# Reshaping a two-helix contact surface on a Spo0A C-terminal domain

The target is the sporulation initiation factor Spo0A C-terminal domain-containing protein from *Evtepia gabavorous*. The structures and binding effects described here were all computed; none was measured in an experiment.

Target sequence: MTKTESTIRFLFGASRKDIRPLVHAVDITIKLMFSQGIPMDDIRVTHAVYPQVAKRLKTRSGASPSAKTTARRIQRLANACWDALVERNLVKEFLGTSLRDLQAPRDLLFYLAAFSHLGIPFFEAVKRYPELLFWPGQWWDDKAETHPHT

Starting binder sequence: DKDEVKEDLKDVYEIFNFFLRLIKYIVNEAAKEAYRKWRRGRGFSDDEYDEELDKINEMYDLLQDLRQNFKKFLKGFLKSLQ

The predicted pose of the binder on its target:
């Protein structure tokens, strides 16, 4: 069981929900952010995350759900995960701040990616590694940008 | 003189990014309001929430496309001055 899967299962507890779509979404987000060094503002979640999760959710017949259906499942799971964080008073532990509301369910992918991959709260992670959020304004020398693992 | 143009283009890009972040803030507030309507059971059904999130996701995609296209335009313009 991956760190991501263990974390999400912990948050959902004894729930019988199929958490695989959210686990896959967070793991893909980790790869984009930390292996490929793509800042959060440049990650095209609807193009780079949700379709890839859909491919991983193939049925026994080999058919995949649509990216749109998969996105809606992931967004519902993200909202449920946020509700669990709030209900269990874990928001500050996982994020490093006391947010009352999730802005968009896609933001949870980034919160969990930082926590799962770096082992620190999201807002602490962006303070330590501001390049996770956006590139500094060096746009004509793209190859010179700094990544957390390089 | 090319250095002055390059510095001006950096300033233009930073101003453009500032406006995109302002627009993103508005989109984030819309996403937050949609969640409140849906979560509190007031004003949004499951289908209405799904449709609103689809629109919000399209807005995020538009902002990302605009930033990339503007960056390509400015780089192309700078190269054309050589």
């Amino acid at each position: 069981m991956t760190k991501t899967e263990s974390t999400i299962r912990f948050l959902f507890g004894a729930s019988r929900k199929d958490i695989r779509p959210l686990v896959h979404a967070v793991d893909i987000t980790i790869k984009l952010m930390f292996s490929q060094g793509i800042p959060m503002d440049d990650i095209r979640v609807t193009h780079a995350v949700y379709p890839q999760v859909a491919k991983r959710l193939k049925t026994r017949s080999g058919a995949s759900p649509s990216a749109k259906t998969t996105a809606r499942r992931i967004q519902r799971l993200a909202n449920a995960c946020w509700d669990a964080l709030v209900e269990r008073n874990l928001v500050k532990e996982f994020l490093g701040t006391s947010l009352r509301d999730l802005q968009a369910p896609r933001d949870l992918l980034f919160y969990l990616a930082a926590f799962s991959h770096l082992g620190i709260p999201f807002f602490e992670a962006v303070k330590r590694y501001p390049e996770l959020l956006f590139w500094p304004g060096q746009w004509w020398d793209d190859k010179a940008e700094t990544h957390p693992h390089t | 003189d090319k250095d002055e143009v390059k510095e001006d283009l950096k300033d233009v890009y930073e101003i453009f990014n500032f406006f995109l972040r302002l627009i993103k803030y508005i989109v984030n507030e819309a996403a937050k309001e949609a969640y409140r309507k849906w979560r509190r059971g007031r004003g949004f059904s499951d289908d209405e929430y799904d449709e609103e999130l689809d629109k919000i996701n399209e807005m995020y995609d538009l902002l990302q496309d605009l930033r990339q296209n503007f960056k390509k335009f400015l780089k192309g313009f700078l190269k054309s001055l050589q």

## 1. Y49->T with Q64->K

Both mutations fell on the binder's second helix. Y49 made a hydrogen bond to the target's N79, while the side chain of Q64 bonded to the backbone of the target's D41 and I43 and lay against R44. Predicted binding strength for the Y49->T, Q64->K variant seemed far lower than for the reference, which stayed the starting design. The model did not settle on a trustworthy pose, so the new contacts cannot be read. Losing the tyrosine's ring and placing a lysine near the target's R44 are both plausible causes, but the pair cannot be separated.

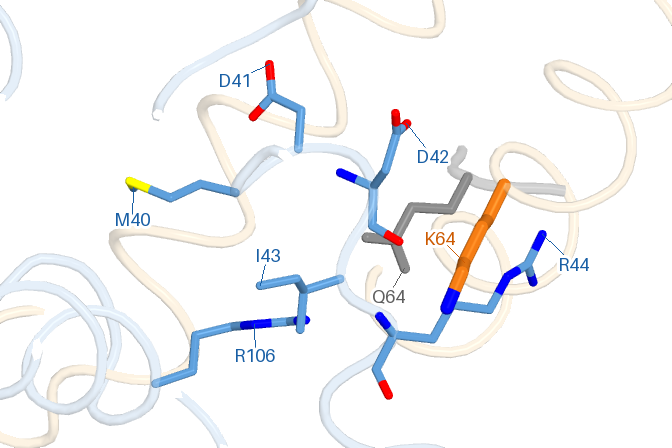
Q64->K laid onto the earlier design's pose, with the old side chain in gray, the new one in orange and the target's residues, including D41, I43 and R44, in blue. Only one of the repeated predictions is pictured each time, with dashes for its possible hydrogen bonds; the discussion ignores those that don't recur across predictions.

## 2. E51->Q with R67->G

Both residues sat on helix 2 and carried charge. E51 formed a salt bridge with the target's R72; R67 lay against the target's D41 and paired with D42. E51->Q and R67->G, applied to this binder, were predicted to yield a looser binder of the target, so the reference was unchanged. Neither Q51 nor G67 kept a steady contact. The likely reason is lost charge pairing, since glutamine is neutral and glycine has no side chain, though the shares of the two mutations are unknown.

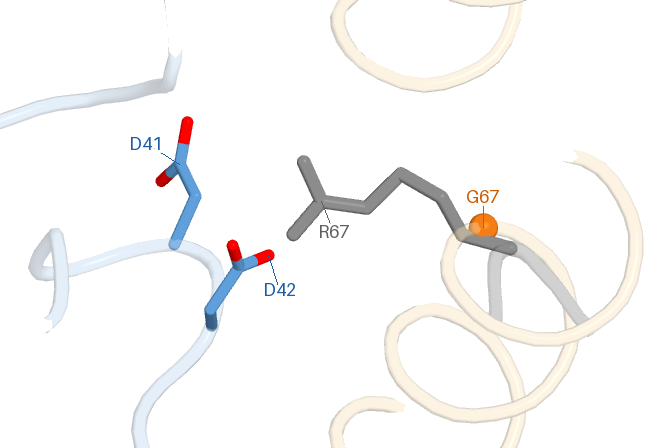
R67->G beside the target's D41 and D42.

## 3. Y49->T with Q64->G

Here Y49, the partner of the target's N79, again became threonine, and Q64, which bonded to the backbone of D41 and I43, became glycine. What happened to predicted binding with Y49->T and Q64->G was that it went down sharply, and the reference stood. Once more there was no reliable pose from which to read contacts. Glycine removes the whole side chain at 64, and threonine is much smaller than tyrosine at 49; either loss could matter, and this variant does not say which.

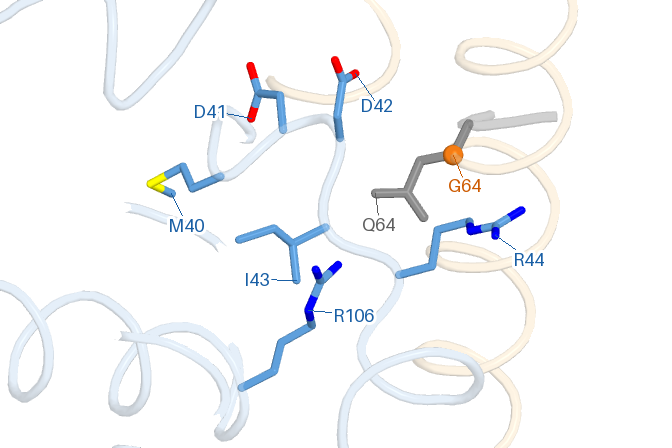
Q64->G near the target's D41, I43 and R44.

## 4. K10->G with W38->F

These two positions lie far apart on helix 1. K10 rested on the target's W140, and W38 rested on N79. Provided K10->G and W38->F were present, the binder's hold on the target was expected to stay about the same; the reference was kept. G10 made only slight contact with the target's W139, and F38 only slight contact with R76. The contacts at both sites thinned without a predicted penalty, which suggests that neither supplied much of the binding on its own.

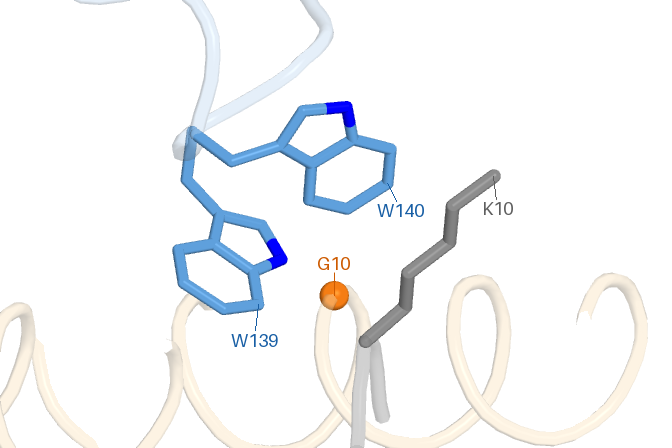
K10->G beside the target's W139 and W140.

## 5. N28->T

N28, in the middle of helix 1, made a hydrogen bond to the target's Q103 and lay against it. The binder bearing N28->T was predicted to stick to the target about as well as the reference, which did not change. T28 lost the bond to Q103 and just grazed A104 and D107. Nearby, the binder's K32 gave up a backbone hydrogen bond to Q103 but gained a salt bridge with the target's D101. That new charge pair may have offset the losses.

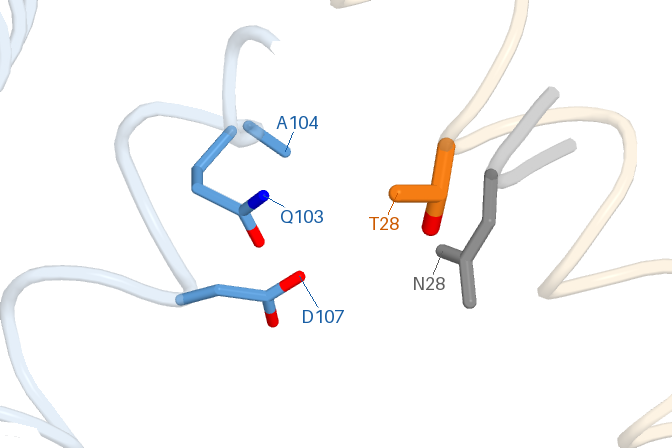
N28->T near the target's Q103, A104 and D107.

## 6. R39->K

R39, towards the end of helix 1, formed a salt bridge with the target's D83. Predicted binding strength for the R39->K variant seemed level with that of the reference, so the mutation was not carried forward. K39 formed the same salt bridge with D83. Both side chains are long and positively charged, which probably explains why the exchange made so little difference.

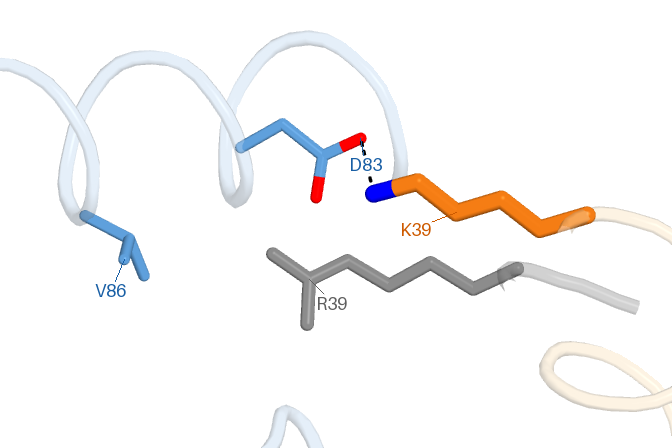
R39->K beside the target's D83 and V86.

## 7. D61->V

D61, on helix 2, made a hydrogen bond to the target's T46 and lay against it. D61->V, applied to this binder, was predicted to yield a far looser binder of the target, and the reference remained as it was. V61 still touched T46 and also reached H47, but its side chain cannot form hydrogen bonds. Bonds from the binder's N28 and K32 to Q103 and the salt bridge from D46 to R76 disappeared too. The lost polarity at 61 is the likeliest cause, as this was the only mutation.

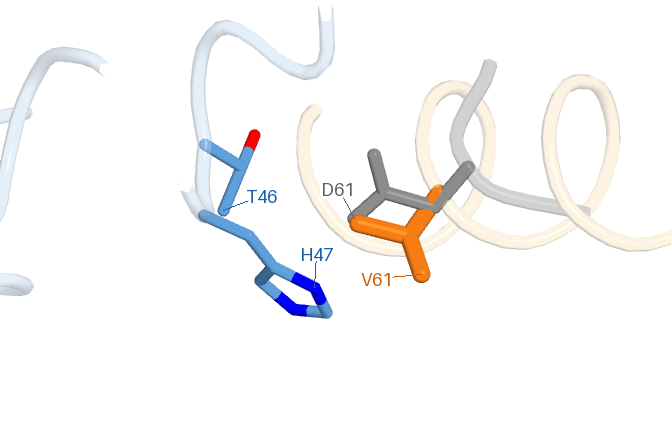
D61->V against the target's T46 and H47.

## 8. K32->E with K71->L

K32, on helix 1, lay against the target's D101 and Q103 and shared a backbone hydrogen bond with Q103. K71, on helix 2, rested on W139. What happened to predicted binding with K32->E and K71->L was that it stayed put, as did the reference. E32 still lay against D101 and Q103, although it brought a negative charge close to D101, and L71 still rested on W139. The unfavorable charge at 32 may have been offset elsewhere; the contacts do not show how.

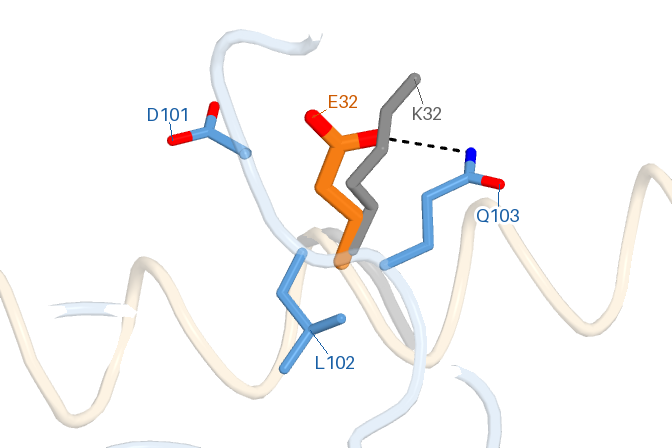
K32->E near the target's D101, L102 and Q103.

## 9. K6->I with K32->N

K6, near the start of helix 1, rested on the target's W140. K32, further along, touched D101 and Q103 and held a backbone hydrogen bond with Q103. Provided K6->I and K32->N were present, the binder's hold on the target was expected to remain about as firm, and the reference was retained. I6 had no steady contact, while N32 kept the backbone bond and its packing against Q103. That bond does not depend on the side chain, which may be why the change at 32 was tolerated.

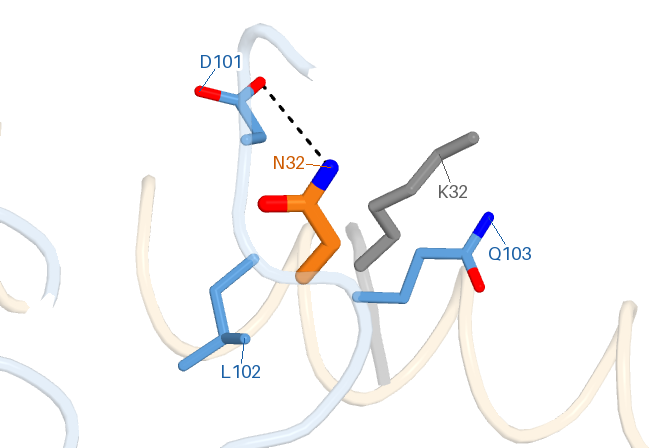
K32->N near the target's D101, L102 and Q103.

## 10. L9->I with R67->E

L9, on helix 1, had no steady contact with the target. R67, on helix 2, lay against D41 and paired with D42. The binder bearing L9->I and R67->E was predicted to stick to the target worse than the reference, which was left unchanged. Neither new residue made a steady contact, and the salt bridge from the binder's K24 to D41 was also lost. Glutamate would be expected to repel the acidic pair D41 and D42, although the contribution of L9->I was not isolated.

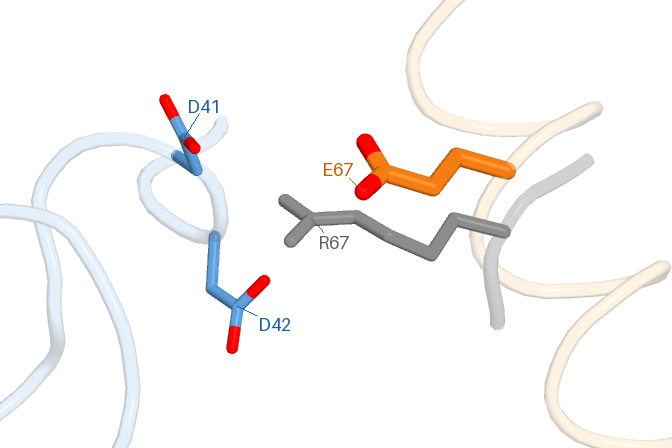
R67->E facing the target's D41 and D42.

## 11. R21->H with D65->N

R21, on helix 1, only grazed the target's F134. D65, on helix 2, formed a salt bridge with R44. Predicted binding strength for the R21->H, D65->N variant seemed level with that of the reference, which stayed in place. H21 had no steady contact, and N65 replaced the salt bridge with a hydrogen bond to R44. Keeping a polar link to R44 may have been enough at 65.

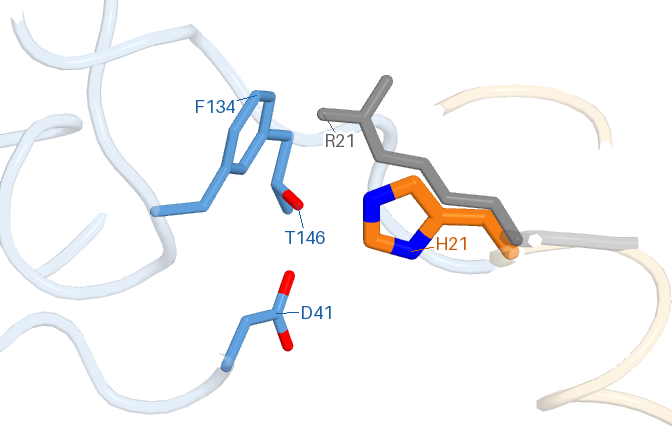
R21->H near the target's D41, F134 and T146.

## 12. L9->A with N57->D

L9 again had no steady contact to lose. N57, midway along helix 2, lay against the target's T46 and made a hydrogen bond to Q75. L9->A and N57->D, applied to this binder, were predicted to yield a binder of the target equivalent to the reference, and neither was kept. D57 preserved both contacts and added a salt bridge with R106, as its negative charge allows. The binder's D46, however, lost its salt bridge with R76, which may have balanced the gain.

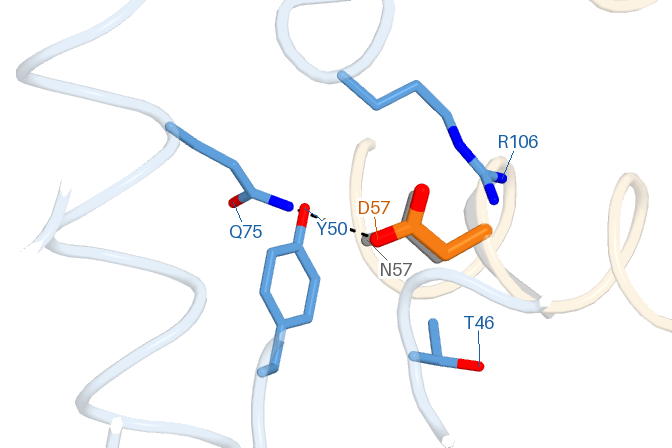
N57->D near the target's T46, Y50, Q75 and R106.

## 13. Y60->T with Q64->A

These positions are about one helical turn apart on helix 2. Y60 lay against the target's R106; Q64 bonded to the backbone of D41 and I43 and touched R44. What happened to predicted binding with Y60->T and Q64->A was that it stayed put, so the reference was not replaced. T60 still touched R106, and A64 lay against D42. The neighboring D61 now reached R44 and bonded to the backbone of V45 and T46, while D46 lost its salt bridge with R76. These gains and losses may roughly cancel.

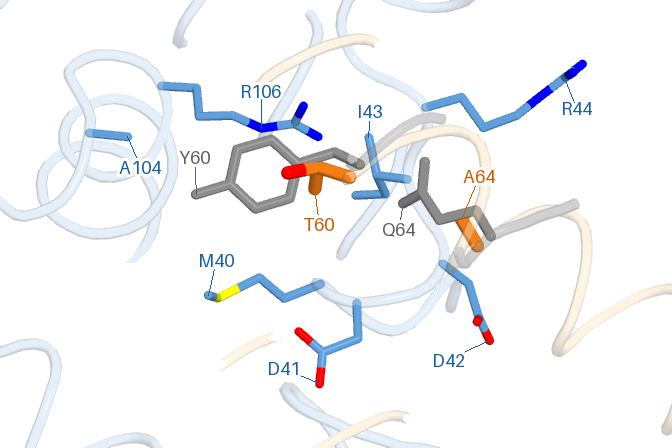
Y60->T and Q64->A near the target's D41, D42, R44, A104 and R106.

## 14. Q64->A

This variant changed Q64 alone, leaving Y60 in place. Q64 had bonded to the backbone of the target's D41 and I43. Provided Q64->A was present, the binder's hold on the target was expected to tighten, and this variant became the reference. A64 lay against D42, and D61 made the same new contacts with R44, V45 and T46 as in the previous variant. The smaller alanine may give D61 more room. The listed contact changes match those seen with Y60->T, so they do not explain why keeping tyrosine was predicted to be better.

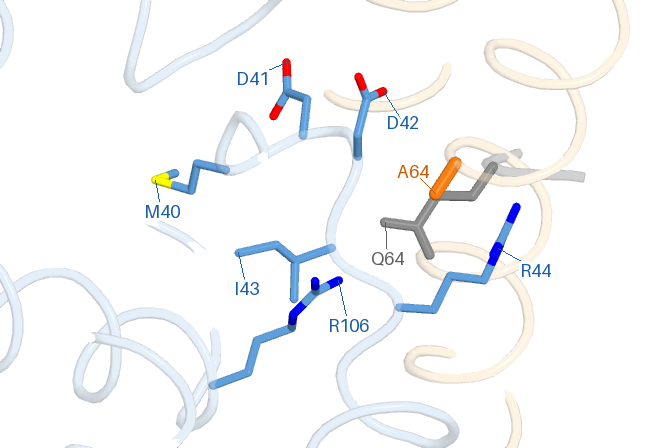
Q64->A near the target's D41, D42, I43 and R44.

## 15. L78->V

From here the reference carried A64. L78, near the end of helix 2, lay against the target's W140. The binder bearing L78->V was predicted to stick to the target about as well as the reference, which was kept. V78 made no steady contact, being shorter than leucine, while the binder's R40 gained a salt bridge with D101. That distant gain may have made up for the lost packing.

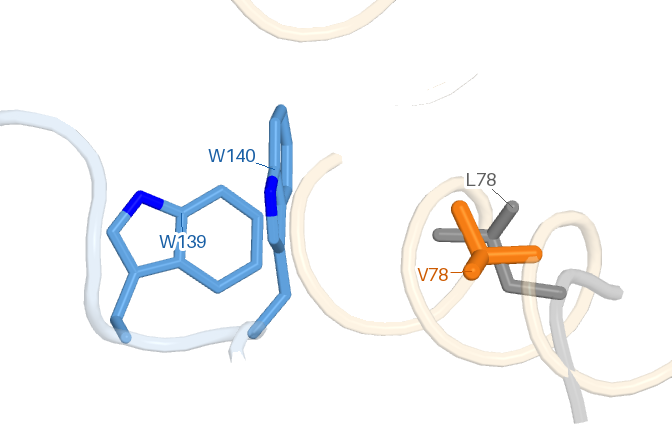
L78->V beside the target's W139 and W140.

## 16. R67->K

R67 on helix 2 now formed salt bridges with both D41 and D42 of the target. Predicted binding strength for the R67->K variant seemed lower than for the reference, which was unchanged. K67 kept its salt bridge with D42 but lost the one with D41, and the binder's Y13 no longer rested on W139. Positive charge alone therefore seems insufficient here; arginine's larger charged group may be better able to serve both acids.

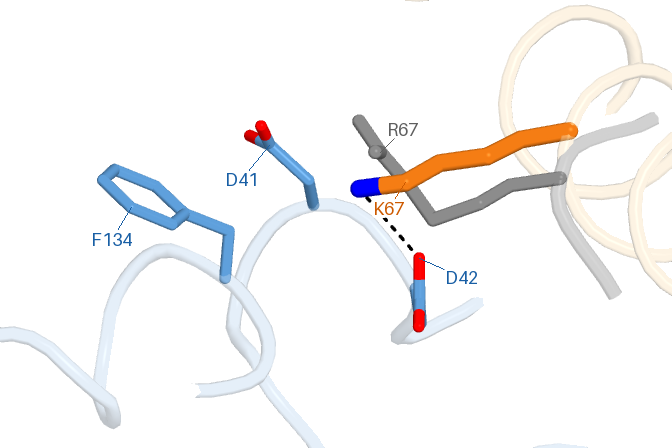
R67->K near the target's D41, D42 and F134.

## 17. K32->G with Y35->R

Both residues were on helix 1, about one turn apart. K32 touched the target's Q103 and shared a backbone hydrogen bond with it. Y35 lay against N79 and bonded to D83. K32->G and Y35->R, applied to this binder, were predicted to yield a tighter binder of the target, and both were carried forward into the new reference. G32 hardly met Q103, but R35 formed salt bridges with D83 and D101, bonded to N79 and lay against L102. The new positive charge between two acids is a likely reason, although the mutations were not tested apart.

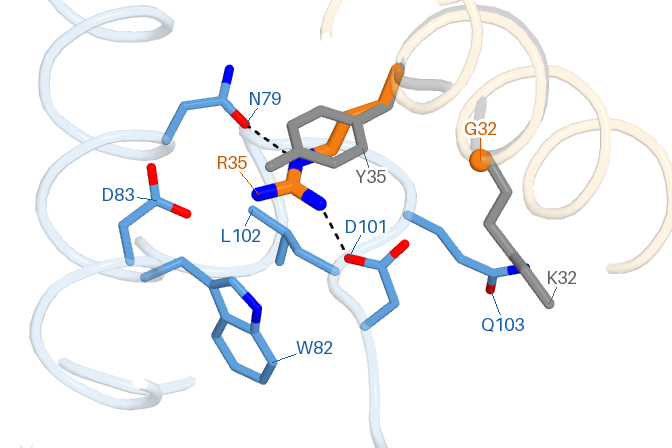
Y35->R and K32->G near the target's N79, D83, D101, L102 and Q103.

## 18. A31->Q

A31, on helix 1, lay against the target's A104. What happened to predicted binding with A31->Q was that it went down sharply, leaving the reference as it was. Q31 touched both A104 and P105, and D46 regained its salt bridge with R76, but Y60 lost its contact with A104 and K71 its salt bridge with D42. The bulkier, polar glutamine probably fits poorly against this small, nonpolar patch.

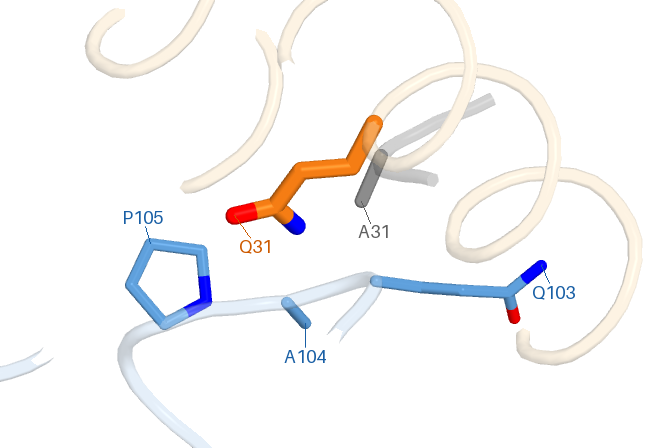
A31->Q near the target's Q103, A104 and P105.

The best design overall was the variant from trial 17, which combined Q64->A, K32->G and Y35->R. It was predicted to bind far better than the starting design.

Final binder sequence: DKDEVKEDLKDVYEIFNFFLRLIKYIVNEAAGEARRKWRRGRGFSDDEYDEELDKINEMYDLLADLRQNFKKFLKGFLKSLQ

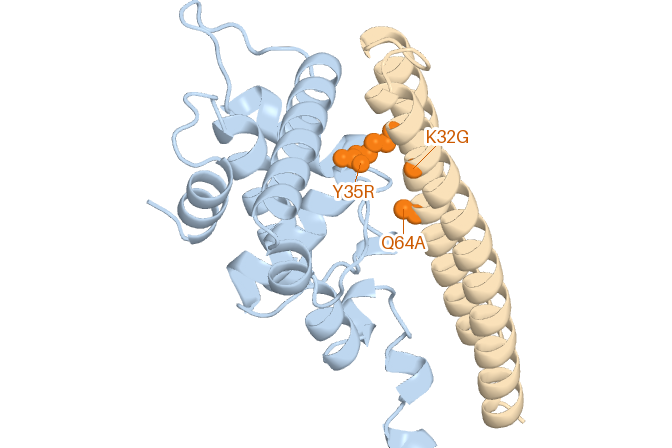
The whole final complex, with the target in pale blue, the binder in pale orange and the side chains that differ from the start as orange spheres.

## What this target wants from a binder

The predictions favor matching charge and size closely at a few positions. At 67, arginine is preferred beside the target's acidic D41 and D42: lysine alone was worse, and glycine and glutamate were worse in paired variants. At 61, aspartate suits the polar contacts around V45, T46 and H47, whereas valine, tested alone, was severely penalized.

Small residues suit two sites. Alanine at 64 helped on its own, while lysine and glycine there were tried only alongside Y49->T. Alanine at 31 fits against A104, and glutamine should be avoided. Tyrosine looks worth keeping at 60, and perhaps at 49, where threonine appeared only in paired variants that fared badly.

At 35, a long, positively charged side chain can reach D83 and D101, though its benefit was seen only together with glycine at 32. Position 32 itself tolerated several residues in paired variants. At 39, arginine and lysine served equally well against D83.

Contacts with the target's W139 and W140 seem more forgiving, since several changes there left predicted binding level. The main things to avoid are acidic side chains facing D41 and D42, nonpolar replacements at 61, and bulk against A104.